# Minibinder mutations at the interface with a Chitinophagaceae MmcQ/YjbR protein

The target is an MmcQ/YjbR family DNA-binding protein from Chitinophagaceae.

Target sequence: MTIKYNSNVPTLIELHNAIKDALGGKYECSIIHDRWSINFKGTQCVLVKKTGMLGICVVPDEKKQIVDVDGVVPNYVLDRVVFGNFVTRLLLVAPWNKLEQEVASAIRAKLS

Starting binder sequence: ERERVLAFAVRFADSPHAEDFERELIAYFEAKGGRLSDAAFLRFFLRFEATHGGFSPEELEGVRVVRRYFRPYL

Modelled complex:
Amino acid sequence: MTIKYNSNVPTLIELHNAIKDALGGKYECSIIHDRWSINFKGTQCVLVKKTGMLGICVVPDEKKQIVDVDGVVPNYVLDRVVFGNFVTRLLLVAPWNKLEQEVASAIRAKLS
Amino acid sequence: ERERVLAFAVRFADSPHAEDFERELIAYFEAKGGRLSDAAFLRFFLRFEATHGGFSPEELEGVRVVRRYFRPYL
Repeated sequence: MTIKYNSNVPTLIELHNAIKDALGGKYECSIIHDRWSINFKGTQCVLVKKTGMLGICVVPDEKKQIVDVDGVVPNYVLDRVVFGNFVTRLLLVAPWNKLEQEVASAIRAKLS
Repeated sequence: ERERVLAFAVRFADSPHAEDFERELIAYFEAKGGRLSDAAFLRFFLRFEATHGGFSPEELEGVRVVRRYFRPYL
């Protein structure tokens, strides 16, 4: 999903701090290399990790004036399982949607 | 019954079995030479539930729903 902004897109650090403040008691929150959106190597993201299979990648895009909030697989090996396997992808849809809504709500509550 | 499968997936992701499942799935995937078919994943999933204790009757019913829904892949 995307969160649209007019002109004051939150920085990566602002996103990390807001998400960690809201969800850090439940989920691991960190700044890492965004290996799932490889259009521009070296891009960093906020990772919200629920499990090795369930995470959310948050990336600010000042050019598009948006924040991307996407479901990812934090563990590299499990990511390969999910990529090659329709059944695992289907079983992750609802857990990802739930986690995505929690993260989006945290961003909207802290950063507007 | 897609909705029942999705509801089960959410409950399983919140269960205490999720970490063990992920660890064992990684080992299984690596033992298979880094390849896993939909059928092989389903057999692993169903065997994991059958060989681990601590599943509630509701969770066991959820596994039966998953088996029924994905039967064409087995």

All structures and effects on binding described here are computed predictions, not laboratory measurements.

## The target's T51–M53 segment and nearby helices

The E22Y variant is predicted to bind the target far less avidly than its parent, the starting design. In binder helix 2, E22 hydrogen bonds to target T51 and to the backbone of G52 and M53, while resting against G52, M53 and L78. With tyrosine there, the binder cannot be placed reliably on the target. A carboxylate can accept hydrogen bonds from several neighboring donors, a role that a bulky phenol probably cannot fill. E22 is retained.

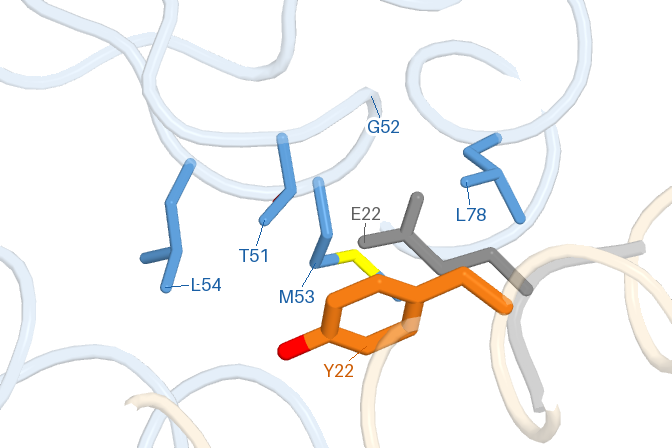
E22Y beside target T51, G52, M53, L54 and L78, with the old side chain in gray, the new one in orange and target residues in blue. The close-ups each come from a single predicted structure, whose polar contacts are dashed; the description keeps to bonds found in a majority of the models.

A9I on the binder brings predicted binding down from the parent's level. Like the alanine it replaces in helix 1, isoleucine touches target L91 and P95. Elsewhere, however, binder A13, D38 and F41 lose their packing against target P95, F86 and L91, respectively. The branched side chain may prop apart surfaces that alanine allows to close. A9 stays.

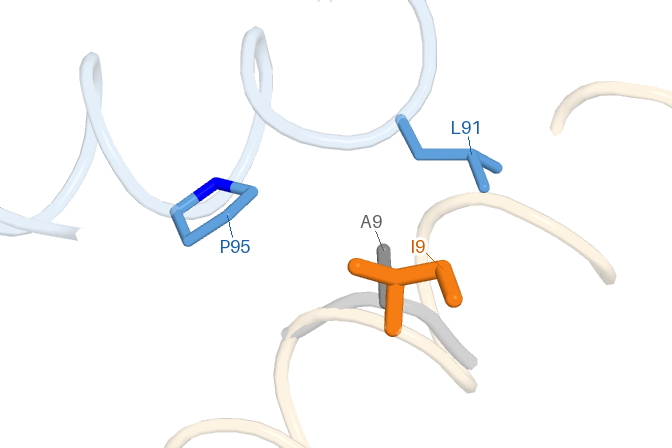
A9I with target L91 and P95.

F41W probably impairs binding, according to the model. F41, in binder helix 3, lies against target N85, V87, T88 and L91. Tryptophan adds a hydrogen bond to T88 but gives up N85, and binder D38 no longer nestles against target F86. The new bond apparently does not make up for the poorer fit of the larger ring, and the mutation is dropped.

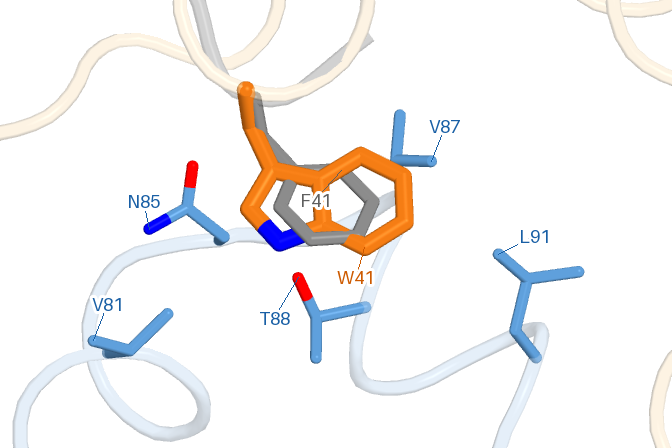
F41W among target V81, N85, V87, T88 and L91.

Relative to the parent, F29D is predicted to strongly disfavor complex formation. The phenylalanine in binder helix 2 covers target V77, R80 and V81, whereas the aspartate variant has no well-defined docking arrangement. Although an acid could in principle pair with R80, the flanking valines probably need a nonpolar cover and make burying a charge costly. F29 is kept.

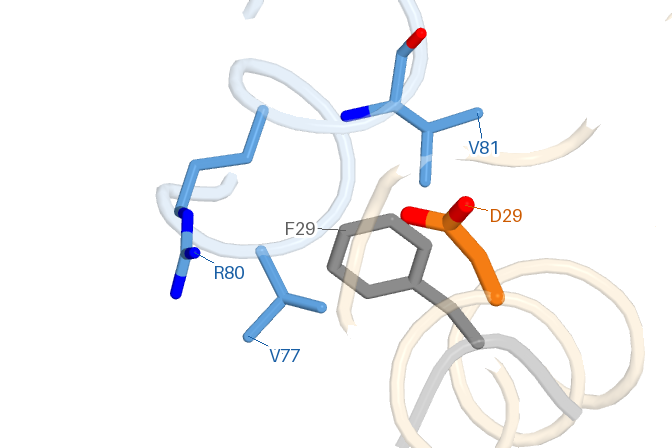
F29D, laid onto the parent's pose, with target V77, R80 and V81.

## Binder helix 3 and its surroundings

Our calculations indicate that E30D, F41Y and L42F together strongly disfavor complex formation. In the parent, E30 of helix 2 only grazes target V77, while in helix 3 F41 occupies the patch around target T88 and L42 touches target V87. The variant yields no dependable complex. An added hydroxyl in the close surroundings of position 41 is one possible cause, but this variant cannot separate the mutations. None is carried forward.

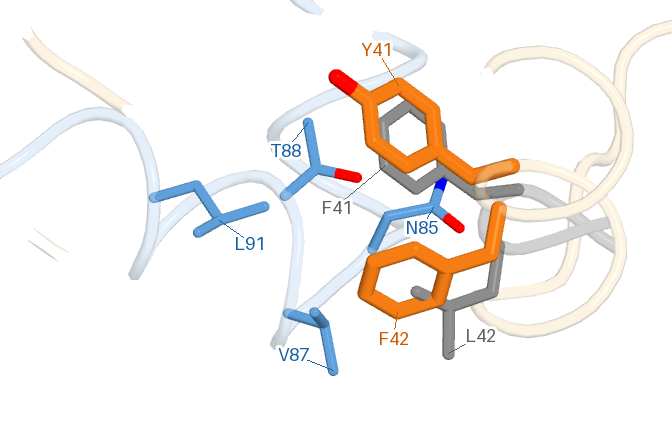
F41Y and L42F with target N85, V87, T88 and L91.

When L42F is modeled alone, the complex is destabilized. Leucine contacts target V87, but phenylalanine finds no lasting partner on the target, perhaps because its rigid ring cannot turn into the same space. The penalty is smaller than that of the triple mutation, which suggests that E30D, F41Y or both contribute to that larger loss. L42 remains.

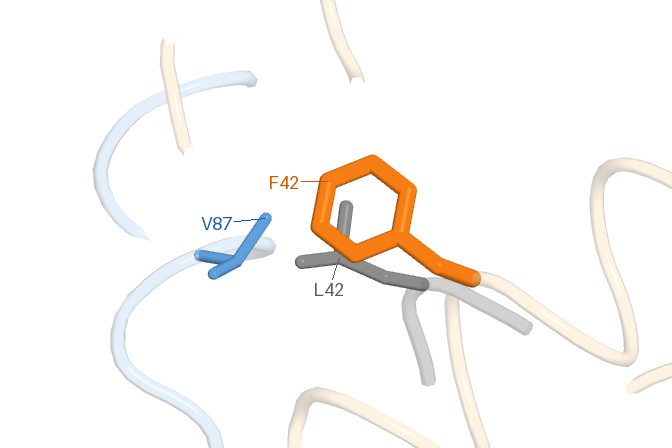
L42F next to target V87.

The R47G variant is expected to bind the target about as well as the parent. Neither arginine nor glycine makes a persistent target contact from this position in binder helix 3, which probably explains the tolerance. Glycine tends to weaken helices, but no such cost is apparent here. The starting design remains the parent.

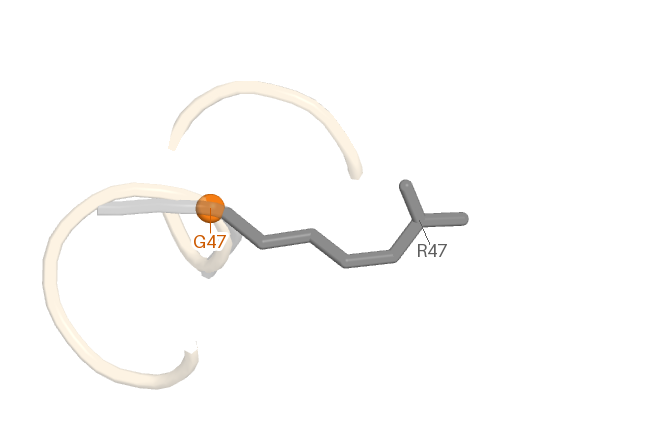
R47G on the binder, with no target residue near enough to be drawn.

## The surfaces around target M53 and N85

E22L on the binder sends predicted binding sharply down from the parent's level. Leucine is close to glutamate in size, yet its side chain cannot hydrogen bond to target T51 or the G52–M53 backbone, and the model no longer settles on a binding mode. Together with E22Y, this suggests that the site depends on polar bonds that nonpolar bulk cannot replace. E22 is again retained.

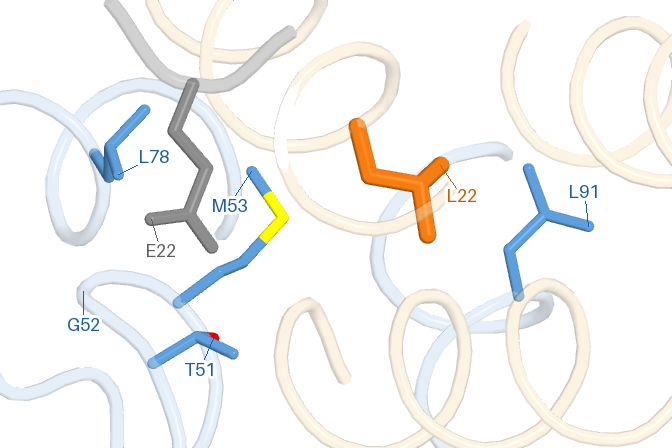
E22L, laid onto the parent's pose, with target T51, G52, M53, L78 and L91.

A13F is predicted to improve binding. The alanine in binder helix 1 touches only target P95, whereas phenylalanine reaches M53, L54 and L92. Binder L25 also gains contact with target M53. The ring appears to fill a hydrophobic recess beyond the reach of a methyl group, unlike the extra bulk of A9I, which finds no new partners. The A13F variant becomes the parent.

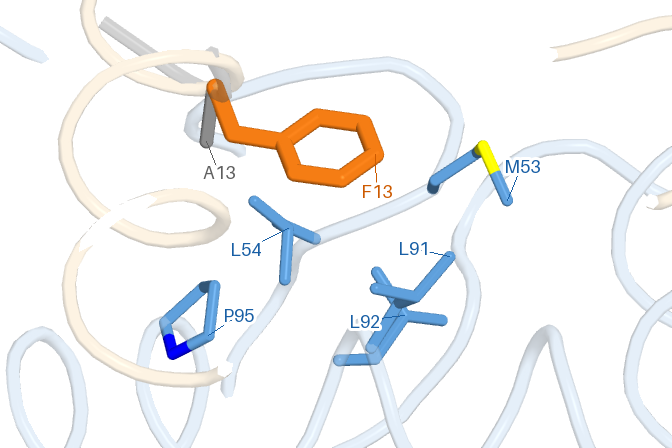
A13F among target M53, L54, L91, L92 and P95.

Relative to this parent, the combination of I26W, S37E and F41I seems to disfavor complex formation in the model. In binder helix 2, W26 keeps target V77 but trades L78 for N75. Loop position 37 loses its backbone hydrogen bond to target N85, although binder L36 forms one instead. I41 falls short of target L91, and binder Y73 leaves target V87. New contacts from binder F13 to target P95 and binder L25 to target V81 apparently do not offset these losses. No single mutation can be blamed, and all are discarded.

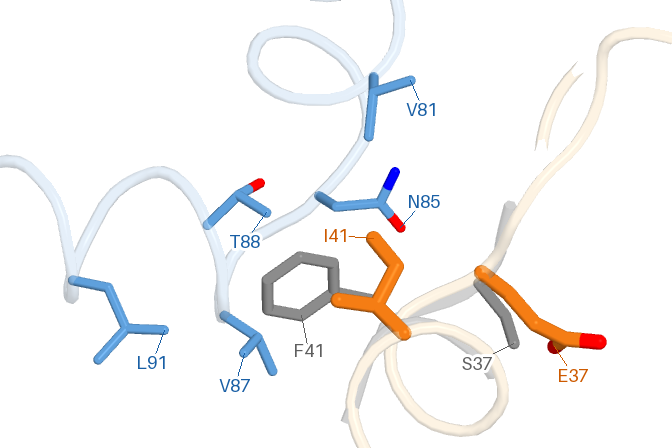
F41I and S37E with target V81, N85, V87, T88 and L91.

Our calculations indicate that A9I, F13M and F29R jointly impose a large penalty on complex formation. No trustworthy arrangement of the two chains emerges. A9I is already unfavorable alone, F13M removes the ring lying against target M53, L54 and L92, and F29R brings a positive charge toward target R80 and its neighboring valines. Each could contribute, and the parent is unchanged.

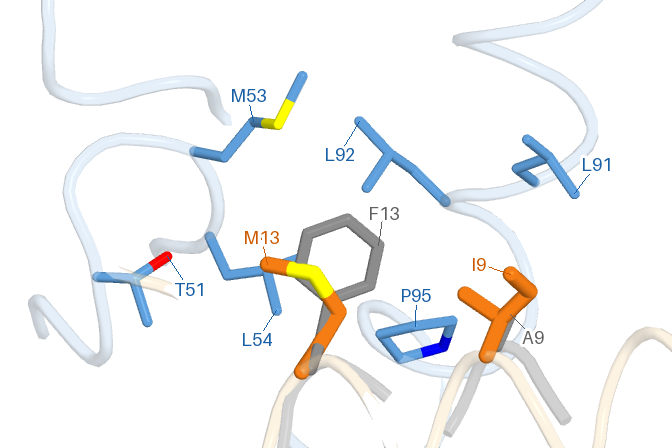
F13M and A9I with target T51, M53, L54, L91, L92 and P95.

## The contacts near target A94 and V77

When L6D is modeled, the complex is stabilized. Aspartate preserves the contact that leucine makes from binder helix 1 to target A94, and binder R2 gains a hydrogen bond to the backbone of target L90. Because positions 2 and 6 lie about a helical turn apart, the acid may help to orient the arginine. L6D joins A13F in the parent.

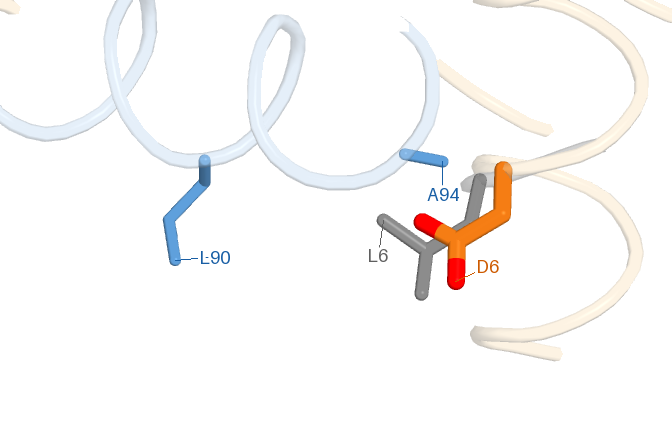
L6D with target L90 and A94.

The E30R variant is predicted to bind about as avidly as the parent. Both side chains merely brush target V77 from binder helix 2. That a charge reversal has so little effect suggests that this position mostly faces solvent. The mutation is not adopted.

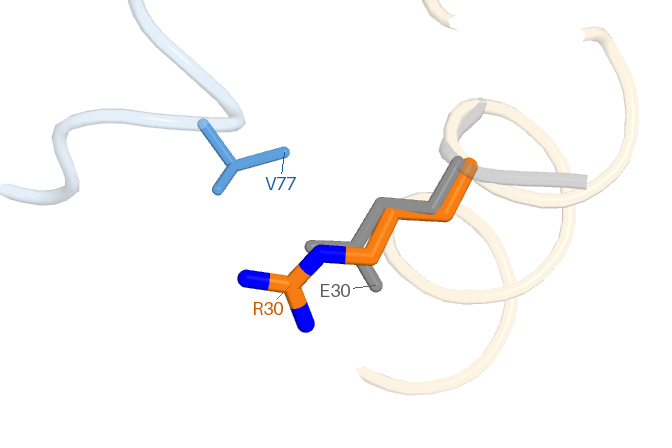
E30R near target V77.

I26M on the binder leaves predicted binding flat against the parent. Methionine meets target V77 and L78 just as isoleucine does, so this site in binder helix 2 seems to accept a medium-sized hydrophobic side chain with or without a branch. I26 stays.

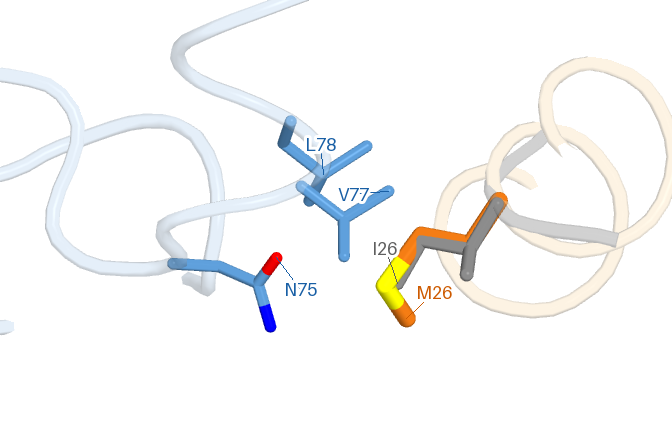
I26M with target N75, V77 and L78.

## The binder's aromatic contacts with the target helices

F41Q probably impairs binding severely, on the model's evidence. Glutamine hydrogen bonds to target N85 and T88 but gives up the ring's nonpolar contacts with V87, T88 and L91. The disturbance spreads: binder A9 parts from target L91, binder L25 from target M53, and the binder S37 backbone loses its bond to target N85. As with F41W, added hydrogen bonds seem a poor exchange for the fit of phenylalanine, which is retained.

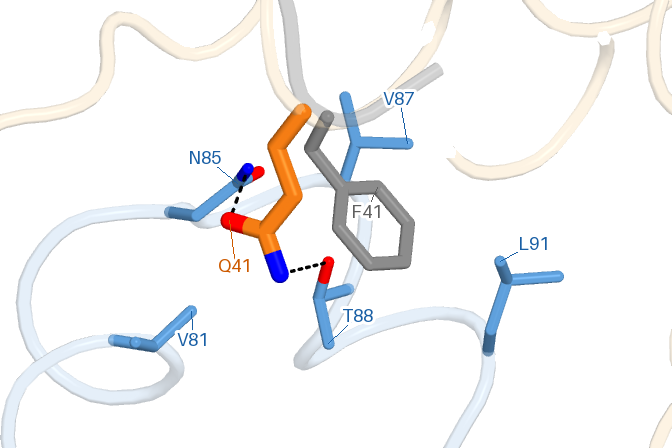
F41Q among target V81, N85, V87, T88 and L91.

Relative to the parent, I26V, L42M and F70W together are predicted to disfavor complex formation. Binder V26 keeps target V77 and L78, and M42 only skims target V87, as L42 does in this parent. In binder helix 4, W70 holds target V87 and L90 but loses L91, which binder V66 now touches. Binder Y73 separates from target F86 and V87, and the bond from binder R2 to target L90 disappears. These shifts suggest crowding by tryptophan, although its effect is not isolated. The set is dropped.

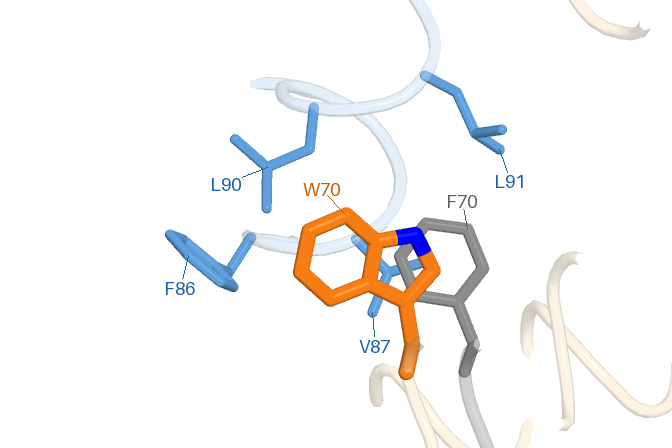
F70W with target F86, V87, L90 and L91.

Our calculations indicate that A18M, F29Y and V65A together favor complex formation. In binder helix 2, M18 reaches target M53, where alanine has no stable contact, and Y29 keeps the ring against target V77, R80 and V81. Position 65, in helix 4, has no lasting target contact in either form. Binder F21 also gains target M53 and binder F13 gains target P95, while binder D14 settles against target K50 and loses its salt bridge to K98. Fuller burial of M53 is a plausible explanation, but the credit belongs to the set, which is carried into the parent.

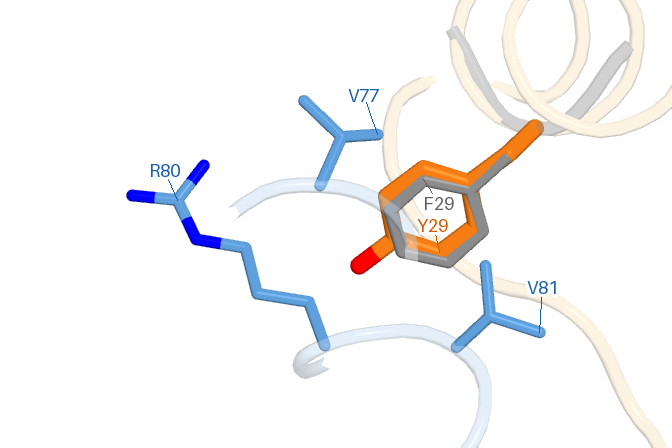
F29Y with target V77, R80 and V81.

When R2G, D14K and Y29W are modeled together, the complex is greatly destabilized. In binder helix 1, G2 lacks the hydrogen bond to the target L90 backbone, and K14 replaces a salt bridge to target K50 with a like charge that scarcely meets it. Binder W29 still covers target V77, R80 and V81, and binder L25 gains V81, but binder M18 loses target M53. The lost polar contacts are likely contributors, though a cost from tryptophan cannot be excluded. The parent stands.

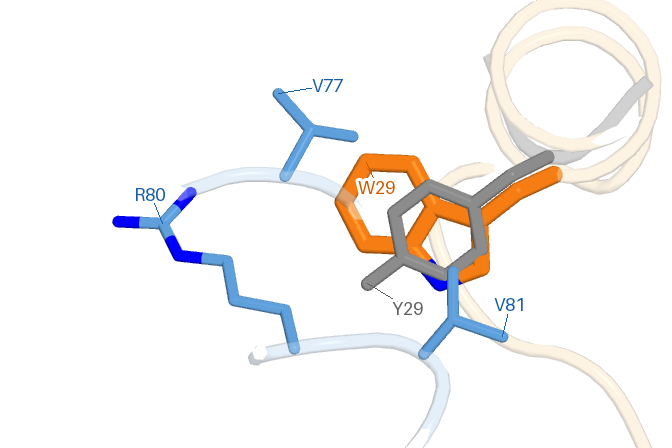
Y29W with target V77, R80 and V81.

## The interface as a whole

The best design carries L6D, A13F, A18M, F29Y and V65A. It is predicted to bind far better than the starting design, and its interface is modeled with confidence.

Final binder sequence: ERERVDAFAVRFFDSPHMEDFERELIAYYEAKGGRLSDAAFLRFFLRFEATHGGFSPEELEGVRAVRRYFRPYL

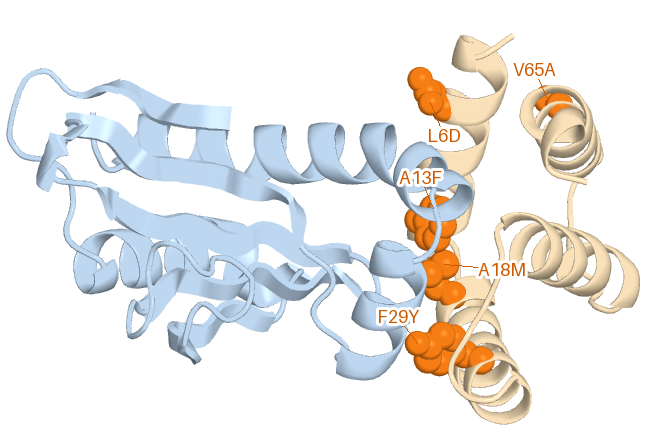
The final complex, with the target in pale blue, the binder in pale orange and side chains that differ from the start as orange spheres.

The predictions favor a binder that covers the target's hydrophobic surface with closely sized side chains. Around target M53, this means phenylalanine at binder position 13, accompanied by M18, F21 and L25. Along target V77–V81, it means a medium-sized hydrophobic residue at position 26 and phenylalanine or tyrosine at 29. Target N85–L91 is best served by binder F41, F70 and Y73, while position 9 favors alanine against target L91 and P95.

The favored polar contacts are binder E22 to target T51–M53, binder S37 and D38 to target N85–V87, binder D14 to target K50, and binder R2, with D6 nearby, to the target L90 backbone. Of these, only E22 is tested by its own single replacements. Binder positions 30 and 47 appear tolerant. The predictions argue against replacing the carboxylate at 22, placing a charge at 29, enlarging 9 or 42, or trading the fit of F41 for additional hydrogen bonds.